The target is Polya polymerase from Faecalibacterium, possibly a single domain of it.

Target sequence: MLRIEYFDKERFMRQLSASHGSVLLHLDNGKTCDLKKDTTARSMLQMMDTAPKKGFDLTVTDPADVTGFLRYMLEAGRTERVAG

Starting minibinder sequence: MTYQDAVSRTGNMLKSFAEEGGKSREEIYNILFRANLKLYGSVLTDSQIQVIMDAVKEIVEEHF

This is the structural model for those sequences.
């Protein structure tokens, strides 16, 4: 699973909107939800203020989306450090 | 599964390189290429590794 440790809501939602394929969020109960098709899951993400302590576990299904999510991982981590 | 692990490790290594500083773009690229080939070369296709390394190239040029 691709683990996202820092949650920058606006960057994440922007990356999600730009993605070409499905992006699956792995839930604590072992289920997954498709963040591109599941409007309830997207609404919950938009209402979140902070990441879960262990972050998010994702599956990025389309290889074309790998660069965007790697960029997010780098930028979200750097933004949190700089914001202090 | 294994592909997602390779992507996740690559992302974590990129974050670490950004925090440390001091490595050139070429050094970072070569370290990640060798790591992905060594750890995942028997289970991922050449194309899958190349997708990851193309992403690395773009990110390194943008942020390093």
């Amino acid at each position: 699973m691709l683990r996202i440790e820092y949650f920058d809501k606006e960057r994440f939602m922007r990356q999600l909107s730009a993605s070409h394929g499905s992006v699956l969020l792995h839930l604590d109960n072992g289920k997954t939800c498709d963040l591109k098709k599941d409007t309830t899951a997207r609404s919950m993400l938009q209402m979140m203020d902070t990441a879960p302590k262990k972050g998010f576990d994702l599956t990025v299904t389309d290889p074309a989306d790998v660069t965007g999510f790697l960029r997010y991982m780098l930028e979200a981590g750097r933004t949190e450090r700089v914001a202090g | 599964m294994t592909y997602q692990d390779a992507v996740s490790r690559t992302g974590n290594m990129l974050k670490s390189f950004a925090e440390e500083g001091g490595k050139s773009r070429e050094e970072i690229y070569n370290i990640l290429f060798r790591a992905n080939l060594k750890l995942y070369g028997s289970v991922l296709t050449d194309s899958q590794i190349q997708v990851i390394m193309d992403a690395v190239k773009e990110i390194v040029e943008e942020h390093f």

Every structure and binding outcome here is a computed prediction, with no experimental measurement behind it.

Problem: With the starting design as the baseline, what does N12V+H63F, in the binder's first and third helices, do?

Solution: Predicted affinity is about the same, and neither mutation is kept. Binder N12 only grazes target E5 and M73, and V12 grazes just M73. Binder H63 lies against target L74 and E75 and hydrogen-bonds to E75. Phenylalanine loses that bond but also reaches target R71 and R78, while binder L14 settles against target L74. The added packing may offset the lost bond.

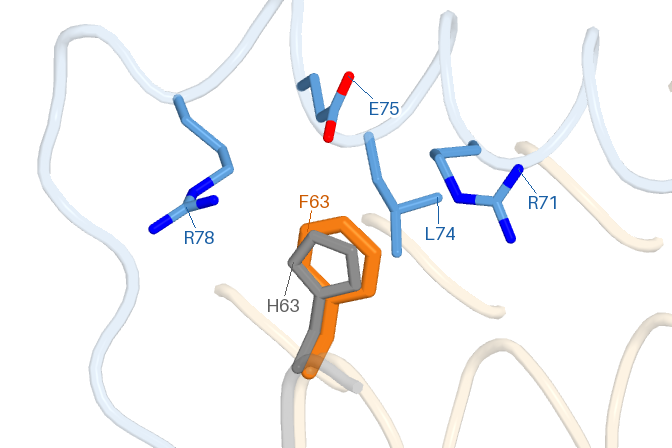
H63F with target R71, L74, E75 and R78, showing the old side chain in gray, the new one in orange and target residues in blue. Here and below, any dashes link polar atoms that lie close in one sampled model; the text counts only contacts that most of the models share.

Problem: What happens when E62K reverses a charge in the binder's third helix?

Solution: The mutation is computed to be neutral, so the baseline stays. Binder E62 forms a salt bridge with target R71 but sits near the negative target E75. Lysine instead puts a like charge beside R71, and binder K15 exchanges target E5, M73 and L74 for Y6. Relief of one repulsion may partly pay for the other.

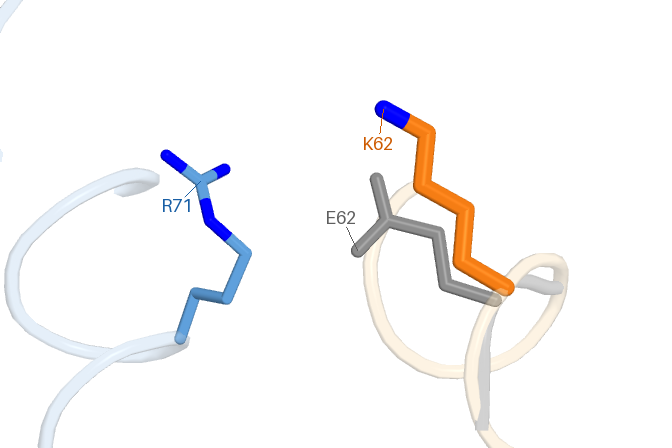
E62K beside target R71.

Problem: And if that position becomes uncharged, with E62Q?

Solution: Predicted affinity is lower. Glutamine cannot form the salt bridge to target R71, but neither can the tolerated lysine. The mutant has no reliable modelled placement, and the contacts leave the difference unexplained.

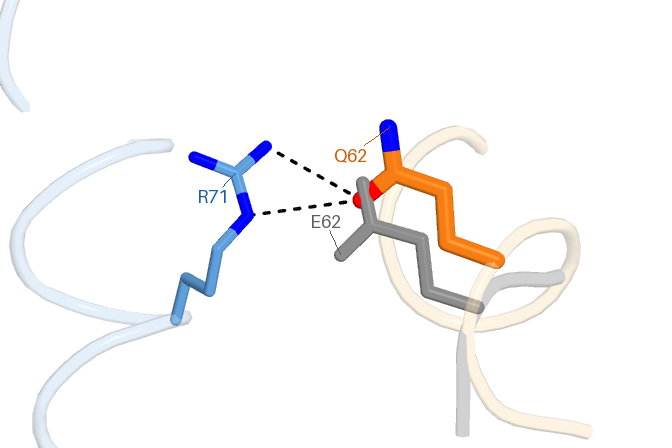
E62Q beside target R71.

Problem: How does V51Y, in the binder's third helix, fare?

Solution: It is computed to be unfavorable. Binder V51 rests against target P63 and V66, a small nonpolar patch on a helix. Tyrosine may be too bulky for it, although the mutant's pose is too uncertain to show new contacts.

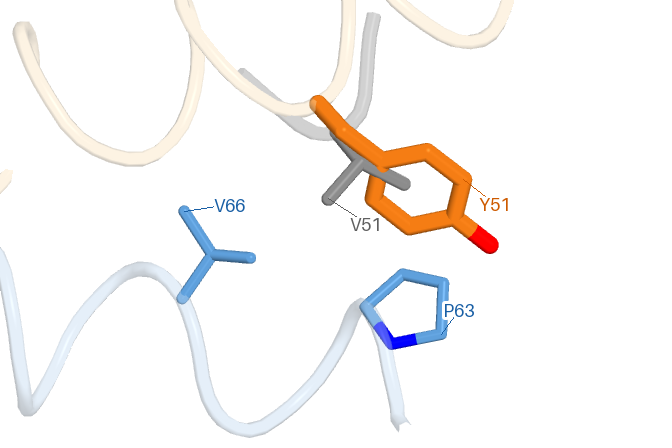
V51Y with target P63 and V66.

Problem: What about V51I at the same site?

Solution: Predicted affinity is essentially unchanged, and valine stays. Isoleucine keeps the contact with target P63 and loses the one with V66. Its similar branched, nonpolar shape probably lets it serve about as well.

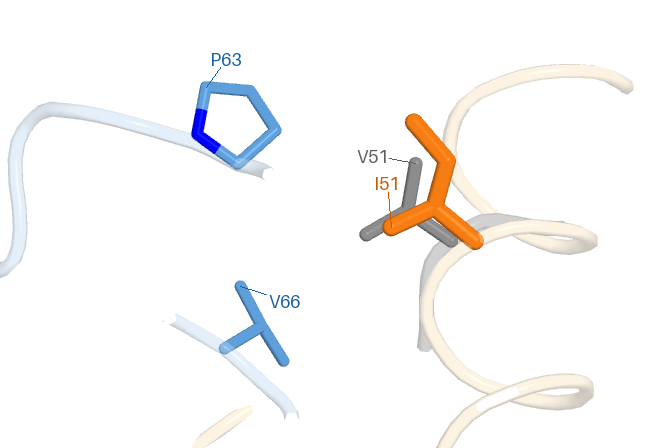
V51I with target P63 and V66.

Problem: What follows from L14E+E19D in the binder's first helix?

Solution: Predicted affinity is far lower. In the baseline, binder L14 brushes target L74 and binder E19 lies against target R81; the mutant cannot be placed with confidence. A charge replacing leucine may disturb nonpolar packing, while aspartate has less reach than glutamate and suits helices less. Either or both could be responsible.

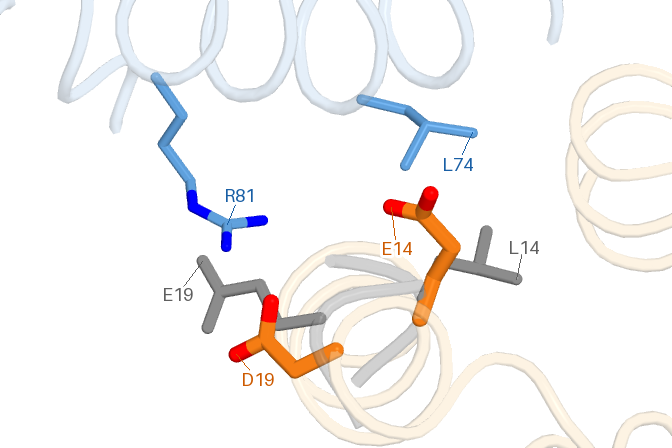
L14E+E19D laid onto the baseline's pose, with target L74 and R81.

Problem: How does the binder respond to S8Y in its first helix?

Solution: This mutant is computed to be unfavorable. Binder S8 sits against target L2 and hydrogen-bonds to the backbone of target R3. No dependable pose emerges with tyrosine, whose hydroxyl probably lies too far out to make the same bond to this strand.

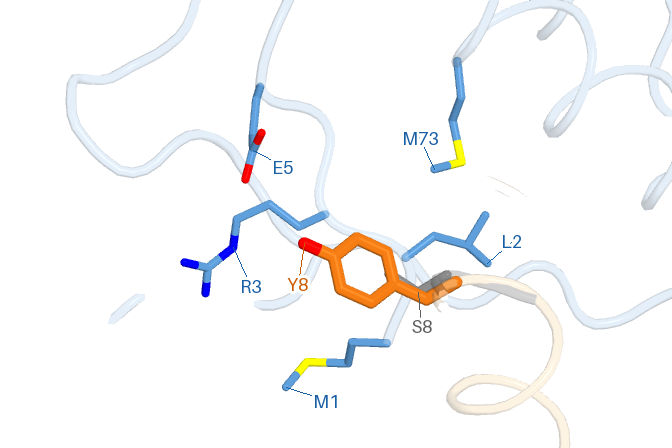
S8Y with target M1, L2, R3, E5 and M73.

Problem: Back in the third helix, what does V51A do?

Solution: Predicted affinity is lower. Alanine likely covers too little of target P63 and V66, which valine contacts, though its own placement is uncertain. Together with tyrosine and isoleucine, it suggests a preference for a medium-sized nonpolar side chain.

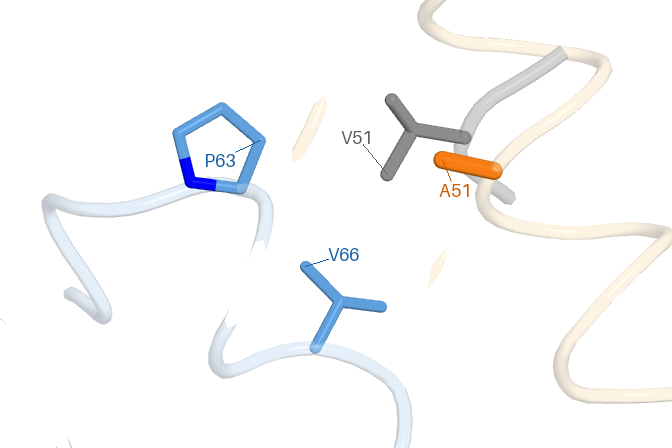
V51A with target P63 and V66.

Problem: What is the effect of T10W in the binder's first helix?

Solution: It is computed to be strongly unfavorable. Binder T10 only skims target L70, and the tryptophan mutant has no trustworthy pose. A light contact need not mean spare room, and the large indole ring may crowd the interface or the binder's own helices.

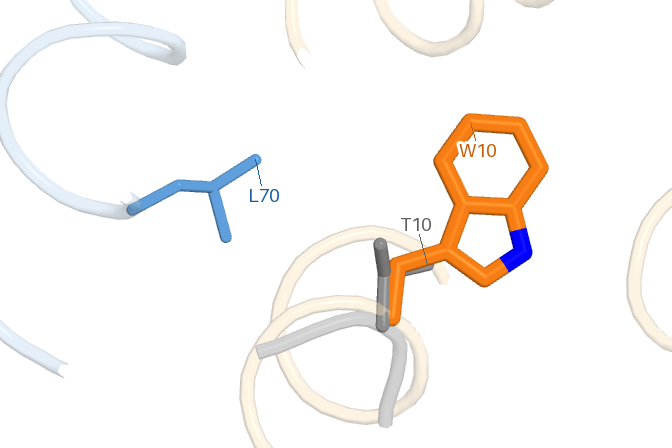
T10W beside target L70.

Problem: Where does E58Y, in the binder's third helix, leave the design?

Solution: Its predicted affinity is much lower. Binder E58 leans on target T67 and forms a salt bridge with target R71. Tyrosine removes the charge and adds a ring. With no reliable model of the new contacts, lost attraction and crowding both remain plausible causes.

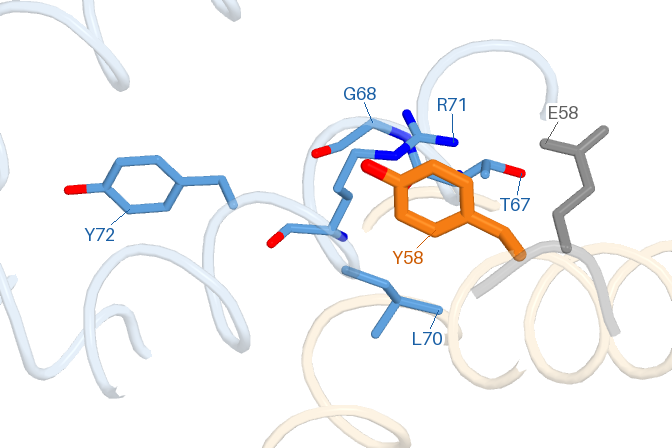
E58Y laid onto the baseline's pose, with target T67, G68, L70, R71 and Y72.

Problem: What comes of D5Y+E62K, spanning the binder's first and third helices?

Solution: The pair is computed to be unfavorable. In the baseline, binder D5 hydrogen-bonds to the backbone of target M1 and binder E62 pairs with target R71; the mutant's arrangement is unresolved. Since E62K alone is neutral, suspicion falls on D5Y, at least in this combination, perhaps through loss of the backbone bond.

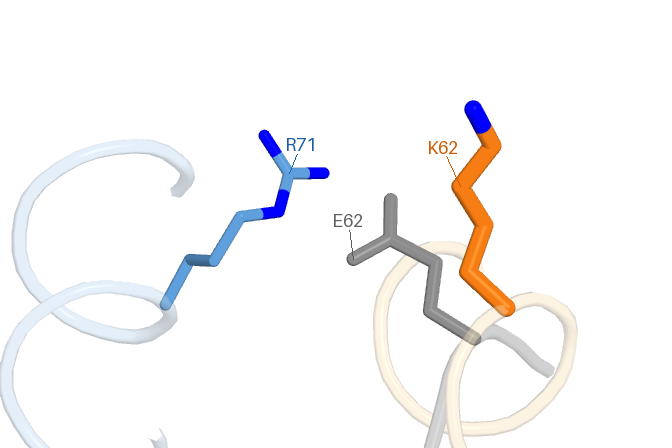
E62K, one mutation of the pair, beside target R71.

Problem: What does one extra carbon, through V7I in the binder's first helix, change?

Solution: Predicted affinity is higher, and this mutant becomes the baseline. Like valine, binder I7 touches target L2, V66 and L70, a nonpolar patch where a strand meets a helix. Binder Y3 loses its contact with target V66. Since position 7 keeps the same partners, fuller packing among them is the likely reason for the gain.

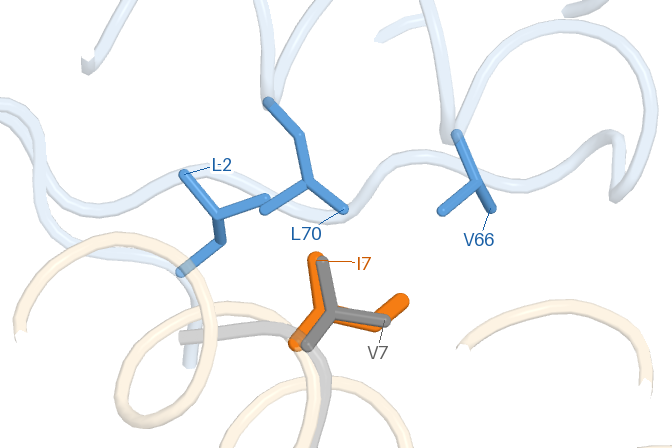
V7I with target L2, V66 and L70.

Problem: With I7 in place, how does G11A fare one turn along the helix?

Solution: It is computed to be unfavorable. Binder G11 makes only glancing contact with target L70 and M73. Alanine presses against M73, and binder S8 loses its hydrogen bond to the backbone of target R3. Although alanine usually stabilizes helices, its methyl group may hold this one away from the target.

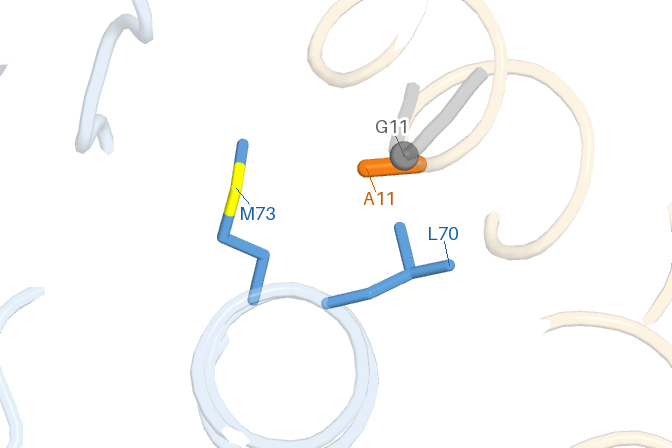
G11A with target L70 and M73.

Problem: What results from K15R, which exchanges positive side chains in the binder's first helix?

Solution: The mutation is computed to be favorable and joins V7I in the baseline. Before the change, binder K15 lies against target M73 and L74. Arginine keeps L74, reaches target Y6 and hydrogen-bonds to the M73 backbone, while binder A18 and F64 also meet L74. Its guanidinium group may anchor the helix and help nonpolar contacts form nearby.

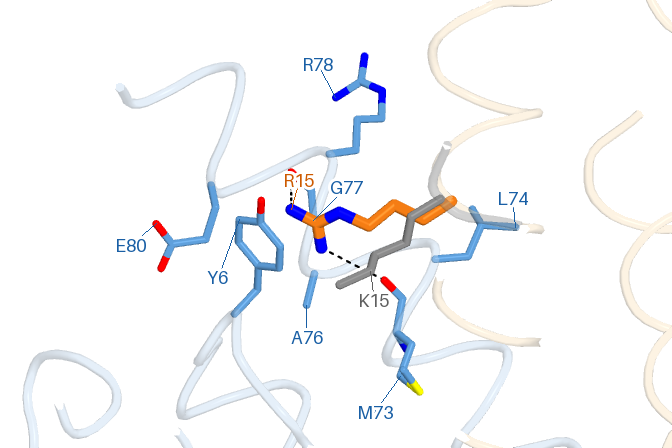
K15R with target Y6, M73, L74 and neighboring residues.

Problem: What does I7P do to this baseline?

Solution: Predicted affinity is far lower. Binder I7 covers target L2, V66 and L70, whereas the proline mutant gives no convincing complex. Proline has less reach and lacks the backbone NH used in helical hydrogen bonding, so it probably harms both packing and helix.

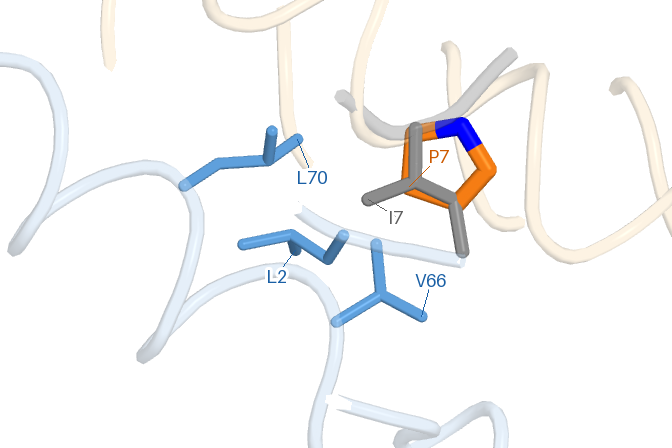
I7P with target L2, V66 and L70.

Problem: How does I59V, in the binder's third helix, compare?

Solution: Predicted affinity holds about level, so the baseline is unchanged. Binder I59 contacts target T67, L70 and R71, and valine retains L70 and R71. Binder L14 gains contact with target L70 as binder I7 loses it, suggesting that the packing adjusts to the smaller residue.

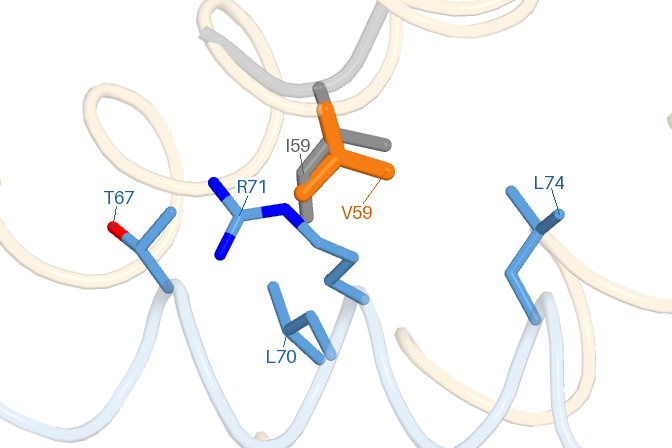
I59V with target T67, L70, R71 and L74.

Problem: What about I49F, earlier in the same helix?

Solution: It is computed to be neutral and is not kept. Neither side chain makes lasting contact with the target, which probably explains why this nonpolar exchange matters little.

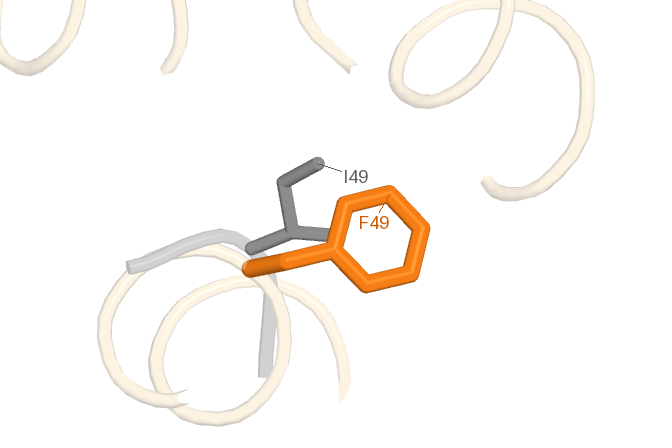
I49F, with no target residue near enough to be drawn.

Problem: What happens with S8L in the binder's first helix?

Solution: Predicted affinity is lower. Leucine still touches target L2 but loses serine's hydrogen bond to the backbone of target R3, and binder A18 and F64 leave target L74. As with tyrosine, a larger side chain seems a poor substitute for a small, closely placed hydroxyl.

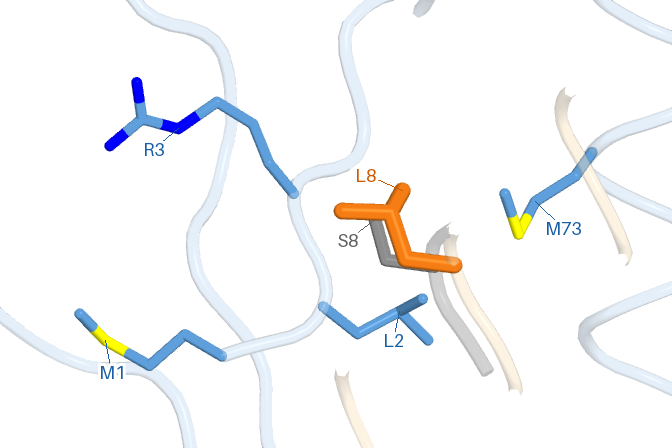
S8L with target M1, L2, R3 and M73.

Problem: How does R15N+I59V, shortening side chains in the binder's first and third helices, turn out?

Solution: The pair is computed to be favorable, and both mutations enter the baseline. Binder N15 keeps arginine's contact with target L74 and its bond to the target M73 backbone, gives up target Y6 and adds a hydrogen bond to target R81. Binder V59 retains target L70 and R71 but not T67, and binder A18 and F64 lose target L74. Because I59V alone is neutral, R15N probably supplies the gain, at least alongside V59. Its amide can donate a hydrogen bond to the backbone and accept one from R81, whereas arginine's side chain only donates.

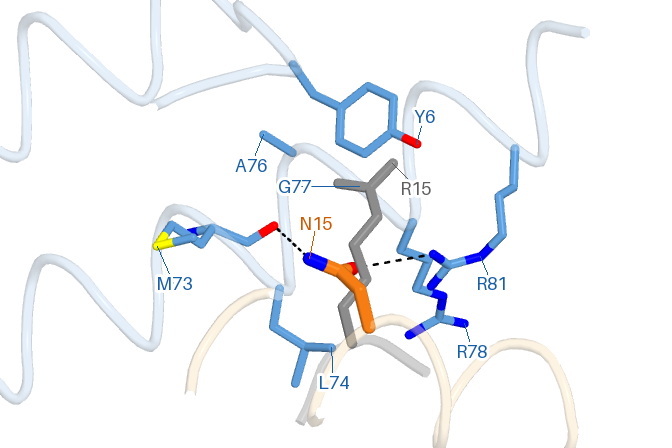
R15N with target Y6, M73, L74, R81 and neighboring residues.

The best design overall is V7I+K15N+I59V relative to the start, with far higher predicted affinity and a confidently modelled interface.

Final sequence: MTYQDAISRTGNMLNSFAEEGGKSREEIYNILFRANLKLYGSVLTDSQIQVIMDAVKEVVEEHF

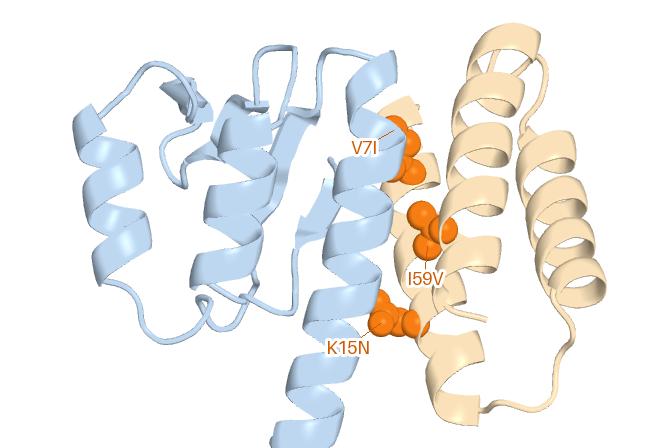
The whole final complex, with the target in pale blue, the binder in pale orange and side chains that differ from the start as orange spheres.

The predictions favor a binder whose first and third helices cover the nonpolar surface formed by target L2, P63, V66, L70 and L74, with polar contacts around it. In the first helix, they favor isoleucine at position 7 against target L2, V66 and L70, and asparagine at position 15 to link the target M73 backbone with R81. Binder Q4, D5 and S8 hydrogen-bond to the backbone of target V60, M1 and R3, respectively. Small residues are preferred where this helix approaches the target: serine at 8, threonine at 10 and glycine at 11.

In the third helix, the predictions favor valine or isoleucine at 51, accept either at 59, and prefer glutamate to tyrosine at 58, opposite target R71. Binder A55 rests on target V66 and T67. Binder E62 and H63 add polar contacts to target R71 and E75, though some replacements there are tolerated.

The predictions argue against proline at binder position 7, bulky side chains at 8 and 10, even a methyl group at 11, and a much larger or smaller residue at 51. They also disfavor E62Q and the pairs L14E+E19D and D5Y+E62K. Overall, they favor nonpolar side chains sized closely to their sites, with the hydrogen bonds to the target's backbone left intact.